Biochemist: The target is an IrrE N-terminal-like domain-containing protein.

Target sequence: MNDCIEYLVNLAFTRGISSVLTKELSPDTPSCANAKRRMVVINMNWNHQEEIPFTIAHEIAHILNKDNGVRYYSSNTVRTKTEAAANQTAMDLLLDYCNAYDIPVSNSVAFCEQFGIPTELEYIACLKIKRILTS

Starting nanobody: QLQLVESGGGLVQAGGSMRLSCAASGSIEDYTMGWHRQAPGKQRELVAAIKREVTQYDDSVKGRFTISRDNTKNTVYLQMNSLKVEDTAVYYCARFDGVDLKKPSYWGQGTQVTVSS

Backbone model:
């Protein structure tokens, strides 16, 4: 198991979150989180294996954000904010992994490629890395 | 300082059952608790861990061992069924304050489990 994936699964476990990593799903079936059951289901048969570290972090982030009292309303605007918050938290988890394993992080493009972060989120990664380097 | 005291080990025949107990000197409710074991000539390895209702097991013991806890007694249990000779080891109760389940923050003196054929 990849060191990052193991780290994220253990992080989830220490927060009382069950992780199901399965190869039994179709390559097109997206991974998901169930906050009520405190469970993430990760499709390890996913078409784009490079995306799996960010995917795990993102699904865990949904549950962690609800623990922190983030309120959700039934609307498209609330869903968009919910996904953006999960992306923010997921990047923080990956940066925590890098810090814990002494992995240098100075290039947002390389960081996103390493963990399978979508390119449209690179600007968020850049801001977070800049804050770390200037603190 | 947290103290962890294991009990319940001993000699058991293969196929048999045994329950280990771990008494903690303080609250365990909000912590990850678990068991490591060290077989002769081998490194310590994680056997099982529990946080709230979520459990994790080494593949070699899945379906045979069950970890549980009683928060009111500050006690963690390991029920071991269908024991095999390769389960022979010193079993250590542990508390994990961090994410790395290979590096417990506290552990006890251990209890010997010997499985005879």
């Amino acid at each position: 198991m990849n060191d990052c994936i193991e780290y994220l699964v253990n992080l989830a476990f220490t927060r009382g979150i069950s992780s199901v990593l399965t190869k039994e799903l179709s390559p097109d079936t997206p991974s998901c989180a169930n906050a009520k059951r405190r469970m993430v289901v990760i499709n390890m048969n996913w078409n784009h294996q490079e995306e799996i570290p960010f995917t795990i972090a993102h699904e865990i982030a949904h549950i962690l954000n609800k623990d922190n009292g983030v309120r959700y309303y039934s609307s498209n605007t609330v869903r968009t904010k919910t996904e953006a918050a999960a992306n923010q938290t997921a990047m923080d988890l990956l940066l925590d992994y890098c810090n814990a394993y002494d992995i240098p992080v100075s290039n947002s493009v390389a960081f996103c490629e390493q963990f399978g972060i979508p390119t449209e989120l690179e600007y968020i990664a850049c801001l977070k890395i800049k804050r770390i380097l200037t603190s | 300082q947290l103290q962890l005291v294991e009990s319940g080990g001993g000699l058991v025949q293969a196929g048999g059952s045994m329950r280990l107990s771990c008494a903690a000197s303080g609250s365990i409710e909000d912590y990850t608790m678990g068991w490591h074991r060290q077989a002769p000539g081998k490194q310590r390895e994680l056997v099982a861990a529990i946080k709230r209702e979520v459990t994790q097991y080494d593949d070699s013991v899945k379906g045979r061992f069950t970890i549980s806890r009683d928060n009111t007694k500050n006690t963690v249990y390991l029920q071991m069924n269908s024991l095999k000779v390769e389960d022979t080891a010193v079993y250590y109760c542990a508390r994990f304050d961090g994410v790395d389940l290979k590096k417990p923050s506290y552990w006890g003196q251990g209890t010997q489990v010997t499985v005879s054929s």

All structures and outcomes here are computed, so better and poorer refer to predicted interfaces rather than measured affinities.

Numbering sequentially along each chain, what does the nanobody swap K51R do?

Structural biologist: It gives a poorer predicted binder. In CDR2, Lys51 rests against the target's Thr14 and hydrogen-bonds to its backbone, whereas the arginine mutant cannot be placed reliably. Arginine keeps the charge, but its broader tip may not fit. The starting design remains the baseline.

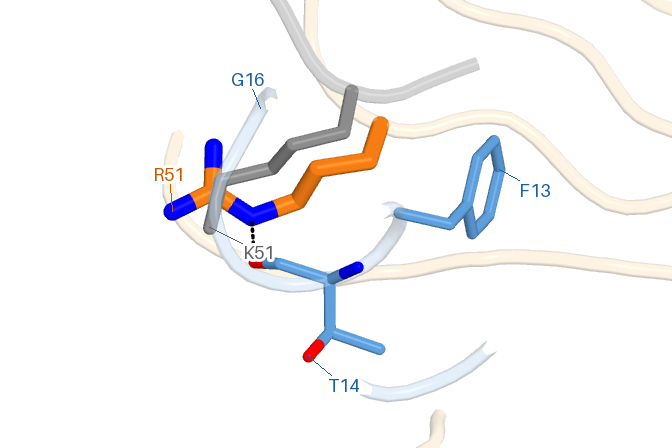
K51R near the target's Phe13, Thr14 and Gly16, with the old side chain gray, the new one orange and target residues blue. These views use one predicted model apiece and draw its polar contacts as dashes; the text goes by what most predictions agree on, which may be fewer bonds.

Biochemist: What about T32N+V54Y?

Structural biologist: The modelled interface deteriorates, so neither swap is kept. Thr32 in CDR1 and Val54 in CDR2 both lie against the target's Phe13, with the valine also reaching its Gly16. The mutant's position is uncertain. Either a more polar amide or a bulky ring could be responsible.

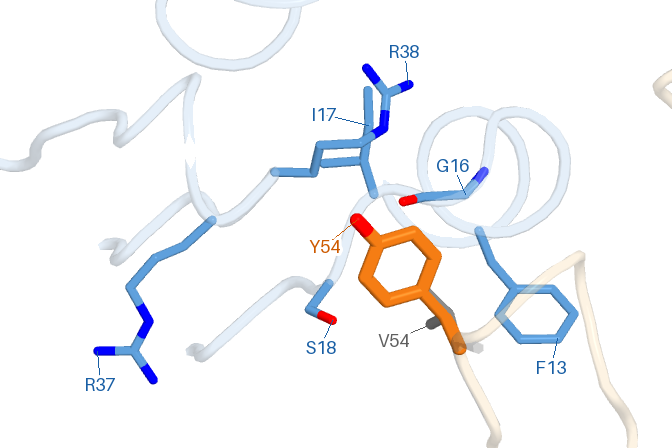
V54Y laid onto the earlier design's pose, beside the target's Phe13, Gly16, Ile17 and Ser18.

Biochemist: And R52D+Q56K, both in CDR2?

Structural biologist: That mutant is a better predicted binder and becomes the baseline. Arg52 has no steady partner, while Asp52 grazes the target's Arg15 and Gly16, perhaps helped by its negative charge. Lys56 keeps glutamine's contact with target Phe13 and adds a hydrogen bond to target Asn10. Elsewhere in the binder, Val54 gains contact with target Ser18 and Lys51 loses its hydrogen bond. Neither swap can be credited alone.

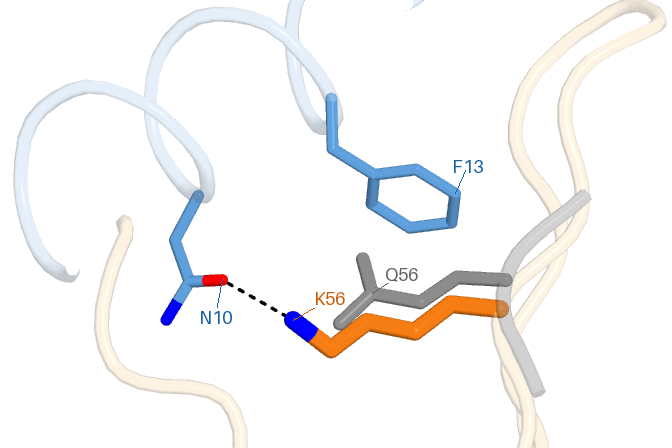
Q56K with the target's Asn10 and Phe13.

Biochemist: How does E53D fare?

Structural biologist: The modelled interface is essentially unchanged, and Glu53 stays. Neither acid makes a lasting target contact from this CDR2 position, which probably explains why shortening the side chain matters little.

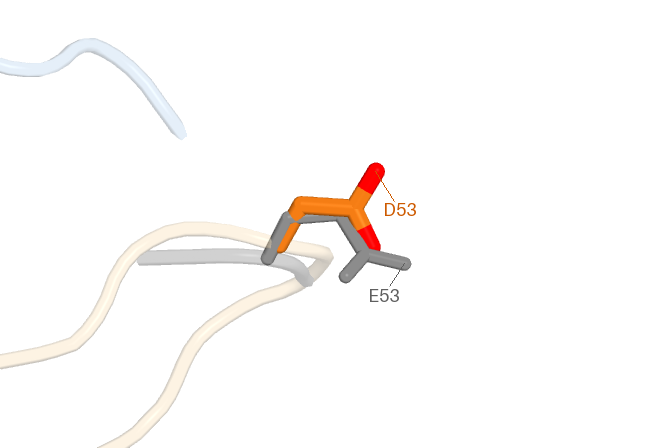
E53D, with no target residue close enough to be drawn.

Biochemist: What happens with T55A?

Structural biologist: It is a poorer predicted binder, so Thr55 stays in CDR2. Both side chains only brush the target's Phe13, but the binder's neighbouring Val54 loses contact with target Ser18. The branched threonine may help hold the loop's shape.

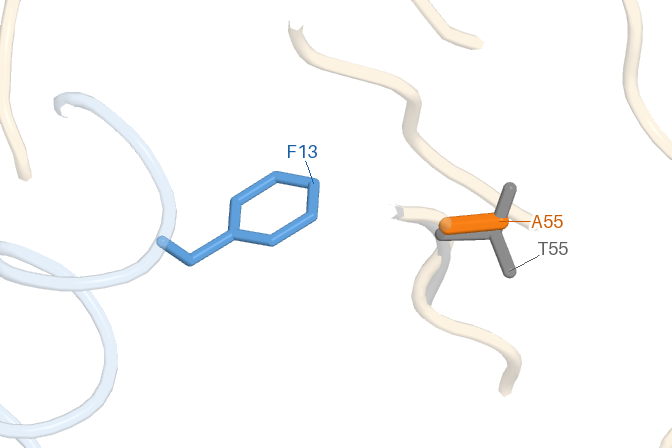
T55A beside the target's Phe13.

Biochemist: In CDR3, what does V99G do?

Structural biologist: The modelled interface deteriorates sharply, and the swap is dropped. Val99 nestles against Tyr7, Asn10 and Leu11 on a target helix, while the mutant finds no dependable docking position. In this baseline, the valine's nonpolar contact seems to be needed.

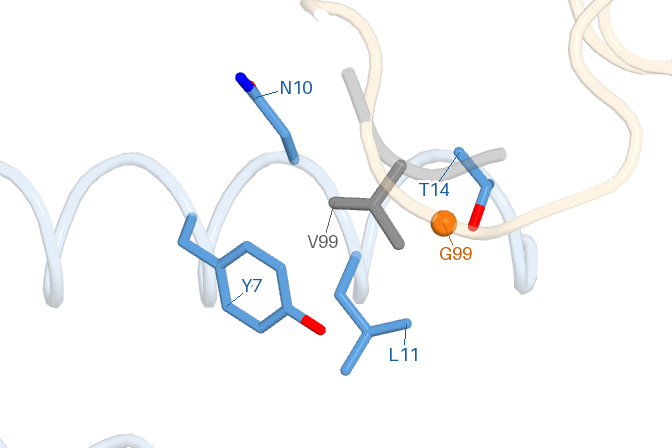
V99G with the target's Tyr7, Asn10, Leu11 and Thr14.

Biochemist: And V99Y?

Structural biologist: That is a far poorer predicted binder, so Val99 stays. Its fit against the target helix gives way to an uncertain arrangement. Tyrosine may be too large for the space, where glycine leaves too little contact in this background.

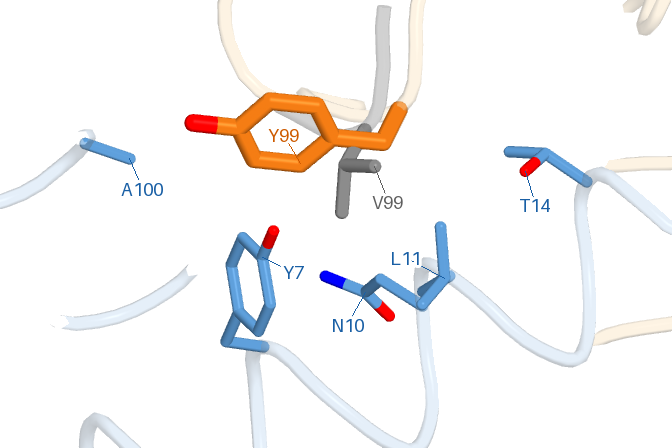
V99Y with the target's Tyr7, Asn10, Leu11, Thr14 and Ala100.

Biochemist: What comes of T32A?

Structural biologist: The modelled interface improves, and Ala32 joins the baseline. Threonine presses against the target's Phe13, whereas alanine only skims it. Less contact does not itself explain the gain, though a smaller side chain might ease crowding beside the ring. That would also be compatible with the earlier result for the mutant carrying Asn32.

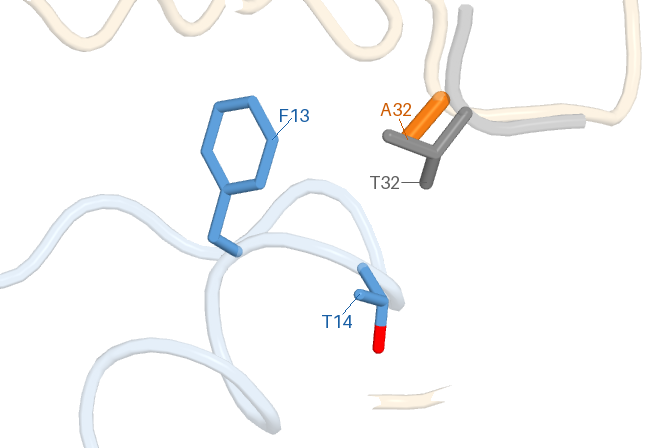
T32A beside the target's Phe13 and Thr14.

Biochemist: What does V99G do on this baseline?

Structural biologist: Now it gives a better predicted binder and is carried forward. Glycine keeps only faint contact with the target's Tyr7, Asn10 and Leu11, but the interface rearranges. The binder's Ala32 meets target Thr14, its Lys51 meets target Gly16, and its Asp97 backbone hydrogen-bonds to target Arg15. In exchange, binder Val54 leaves target Gly16 and Ser18, and binder Leu101 leaves target Phe13.

Only T32A separates this mutant from the earlier glycine one, so the effect at position 99 depends on position 32. Together, the small residues may let the nanobody settle differently against the helix.

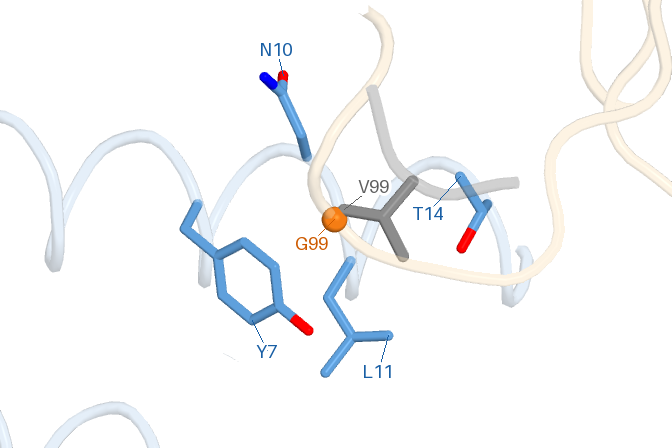
V99G near the target's Tyr7, Asn10, Leu11 and Thr14.

Biochemist: How about G99Q?

Structural biologist: The modelled interface deteriorates greatly, so Gly99 stays. Glycine sits lightly against the target helix, and the glutamine mutant has no trustworthy placement. The rearranged interface probably lacks room for a long side chain here.

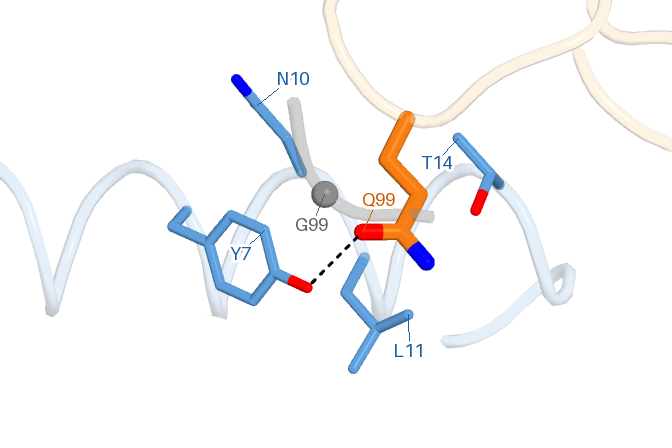
G99Q with the target's Tyr7, Asn10, Leu11 and Thr14.

Biochemist: And next door, D100N?

Structural biologist: It is a comparable predicted binder, and Asp100 is retained. Both side chains lean on the target's Tyr7 and Tyr101, although the binder's Lys103 loses its hydrogen bond to the backbone of target Ala100. Asparagine is nearly the same shape but neutral, suggesting that shape matters more than charge here.

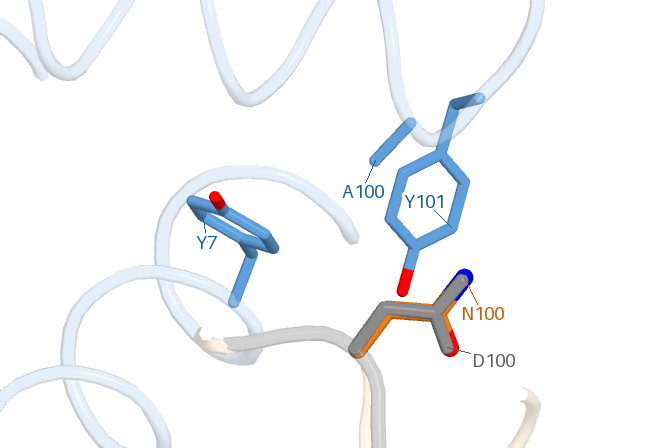
D100N with the target's Tyr7, Ala100 and Tyr101.

Biochemist: What does F96R do?

Structural biologist: It makes a much poorer predicted binder and is set aside. Phe96 in CDR3 only just reaches the target's Thr14, and the mutant's placement is unresolved. So slight a contact does not explain the loss. The ring may support the loop in a way that charged, flexible arginine cannot.

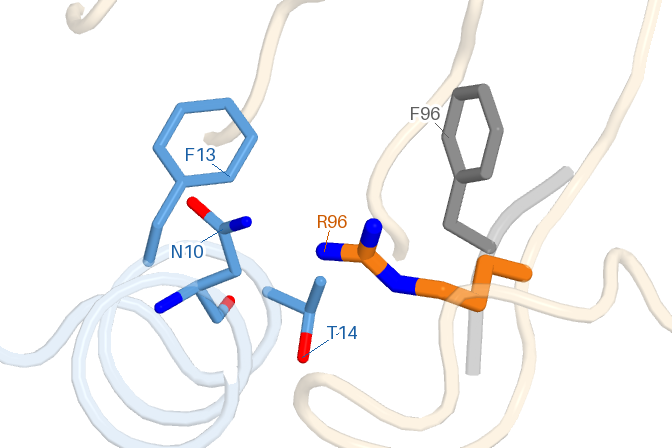
F96R laid onto the earlier design's pose, near the target's Asn10, Phe13 and Thr14.

Biochemist: What about G99F?

Structural biologist: The modelled interface deteriorates severely, and the baseline stands. Glycine's light touch on the target's Tyr7, Asn10 and Leu11 is replaced by no convincing arrangement. Since polar glutamine and nonpolar phenylalanine both fare badly, bulk is the likely problem.

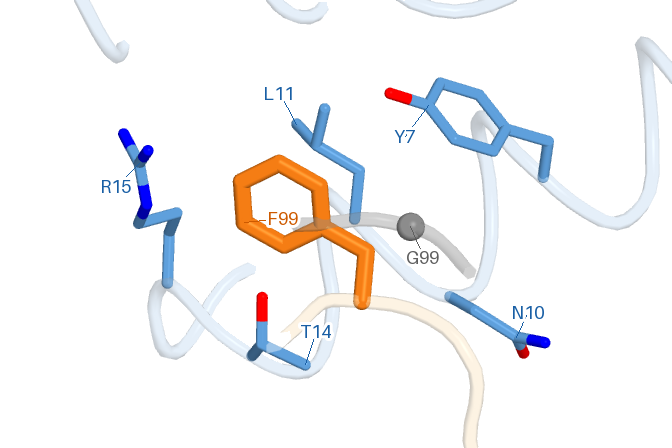
G99F with the target's Tyr7, Asn10, Leu11, Thr14 and Arg15.

Biochemist: Back in CDR2, how does K56M fare?

Structural biologist: The mutant is a far poorer predicted binder, so Lys56 stays. Both side chains lie against the target's Phe13, but other contacts shift. Binder Asp100 gains a hydrogen bond to target Tyr101, and binder Leu101 meets target Phe13 and Thr14. Meanwhile, binder Lys51 loses target Gly16, and the binder's Asp97 backbone loses its bond to target Arg15.

Lysine's charged tip may favor the baseline's arrangement, though its earlier hydrogen bond to target Asn10 is no longer evident in this baseline.

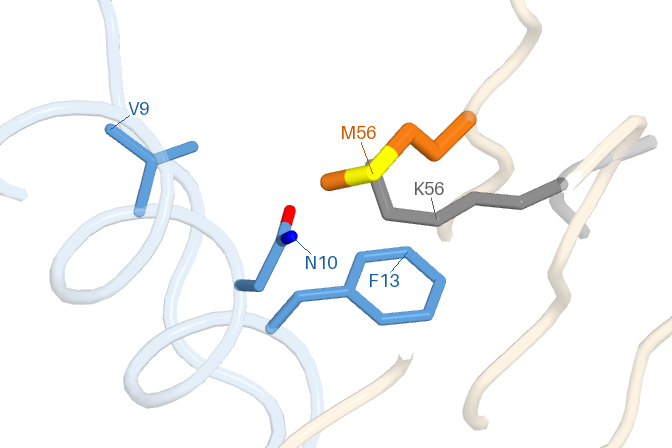
K56M beside the target's Val9, Asn10 and Phe13.

Biochemist: And D100W?

Structural biologist: The modelled interface deteriorates steeply, and Asp100 stays. Aspartate fits against the target's Tyr7 and Tyr101, while the tryptophan mutant cannot be positioned with confidence. Because asparagine is tolerated, the large ring is a likelier cause than the lost charge.

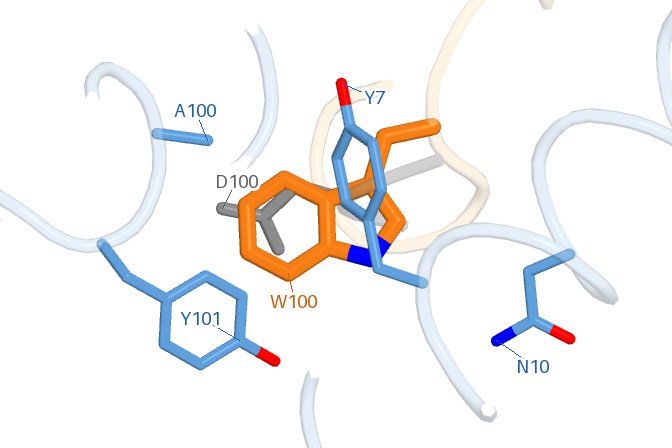
D100W with the target's Tyr7, Asn10, Ala100 and Tyr101.

Biochemist: Which design comes out best overall?

Structural biologist: The one carrying T32A+R52D+Q56K+V99G. It is a far better predicted binder than the start, with a confidently modelled interface.

Final sequence: QLQLVESGGGLVQAGGSMRLSCAASGSIEDYAMGWHRQAPGKQRELVAAIKDEVTKYDDSVKGRFTISRDNTKNTVYLQMNSLKVEDTAVYYCARFDGGDLKKPSYWGQGTQVTVSS

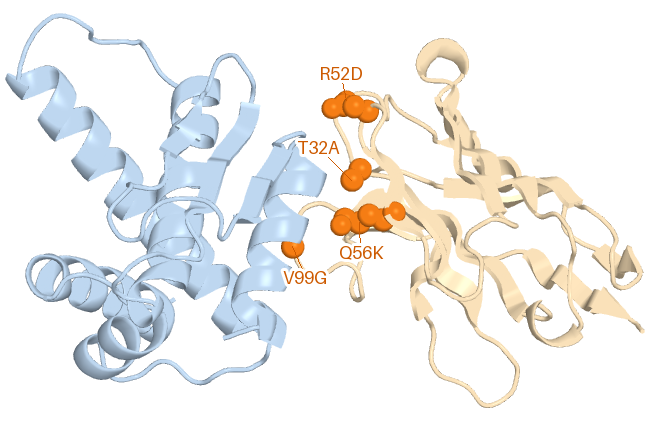
The whole final complex, with the target pale blue, the binder pale orange and the side chains that differ from the start as orange spheres.

Biochemist: So what does this target want from a binder?

Structural biologist: The predictions favor surrounding the target's Phe13 with nonpolar surface from CDR2, supplied by Ala49, Val54 and presumably the hydrocarbon stems of Lys51 and Lys56. Lysine is preferred to arginine at 51 and to methionine at 56. Asp52 is supported only as a pair with Lys56.

They also favor small residues together at binder positions 32 and 99, with glycine helping only once alanine is in place. In CDR3, Leu101 meets target Asn10, the Asp97 backbone bonds to target Arg15, and Lys103 bonds to the backbone of target Ala100. Binder position 100 suits a compact polar residue, aspartate or asparagine, against the target's Tyr7 and Tyr101.

The predictions argue against bulk at binder positions 99 and 100, and against trimming its Thr55 to alanine or replacing its Phe96 with arginine, even though those residues scarcely reach the target.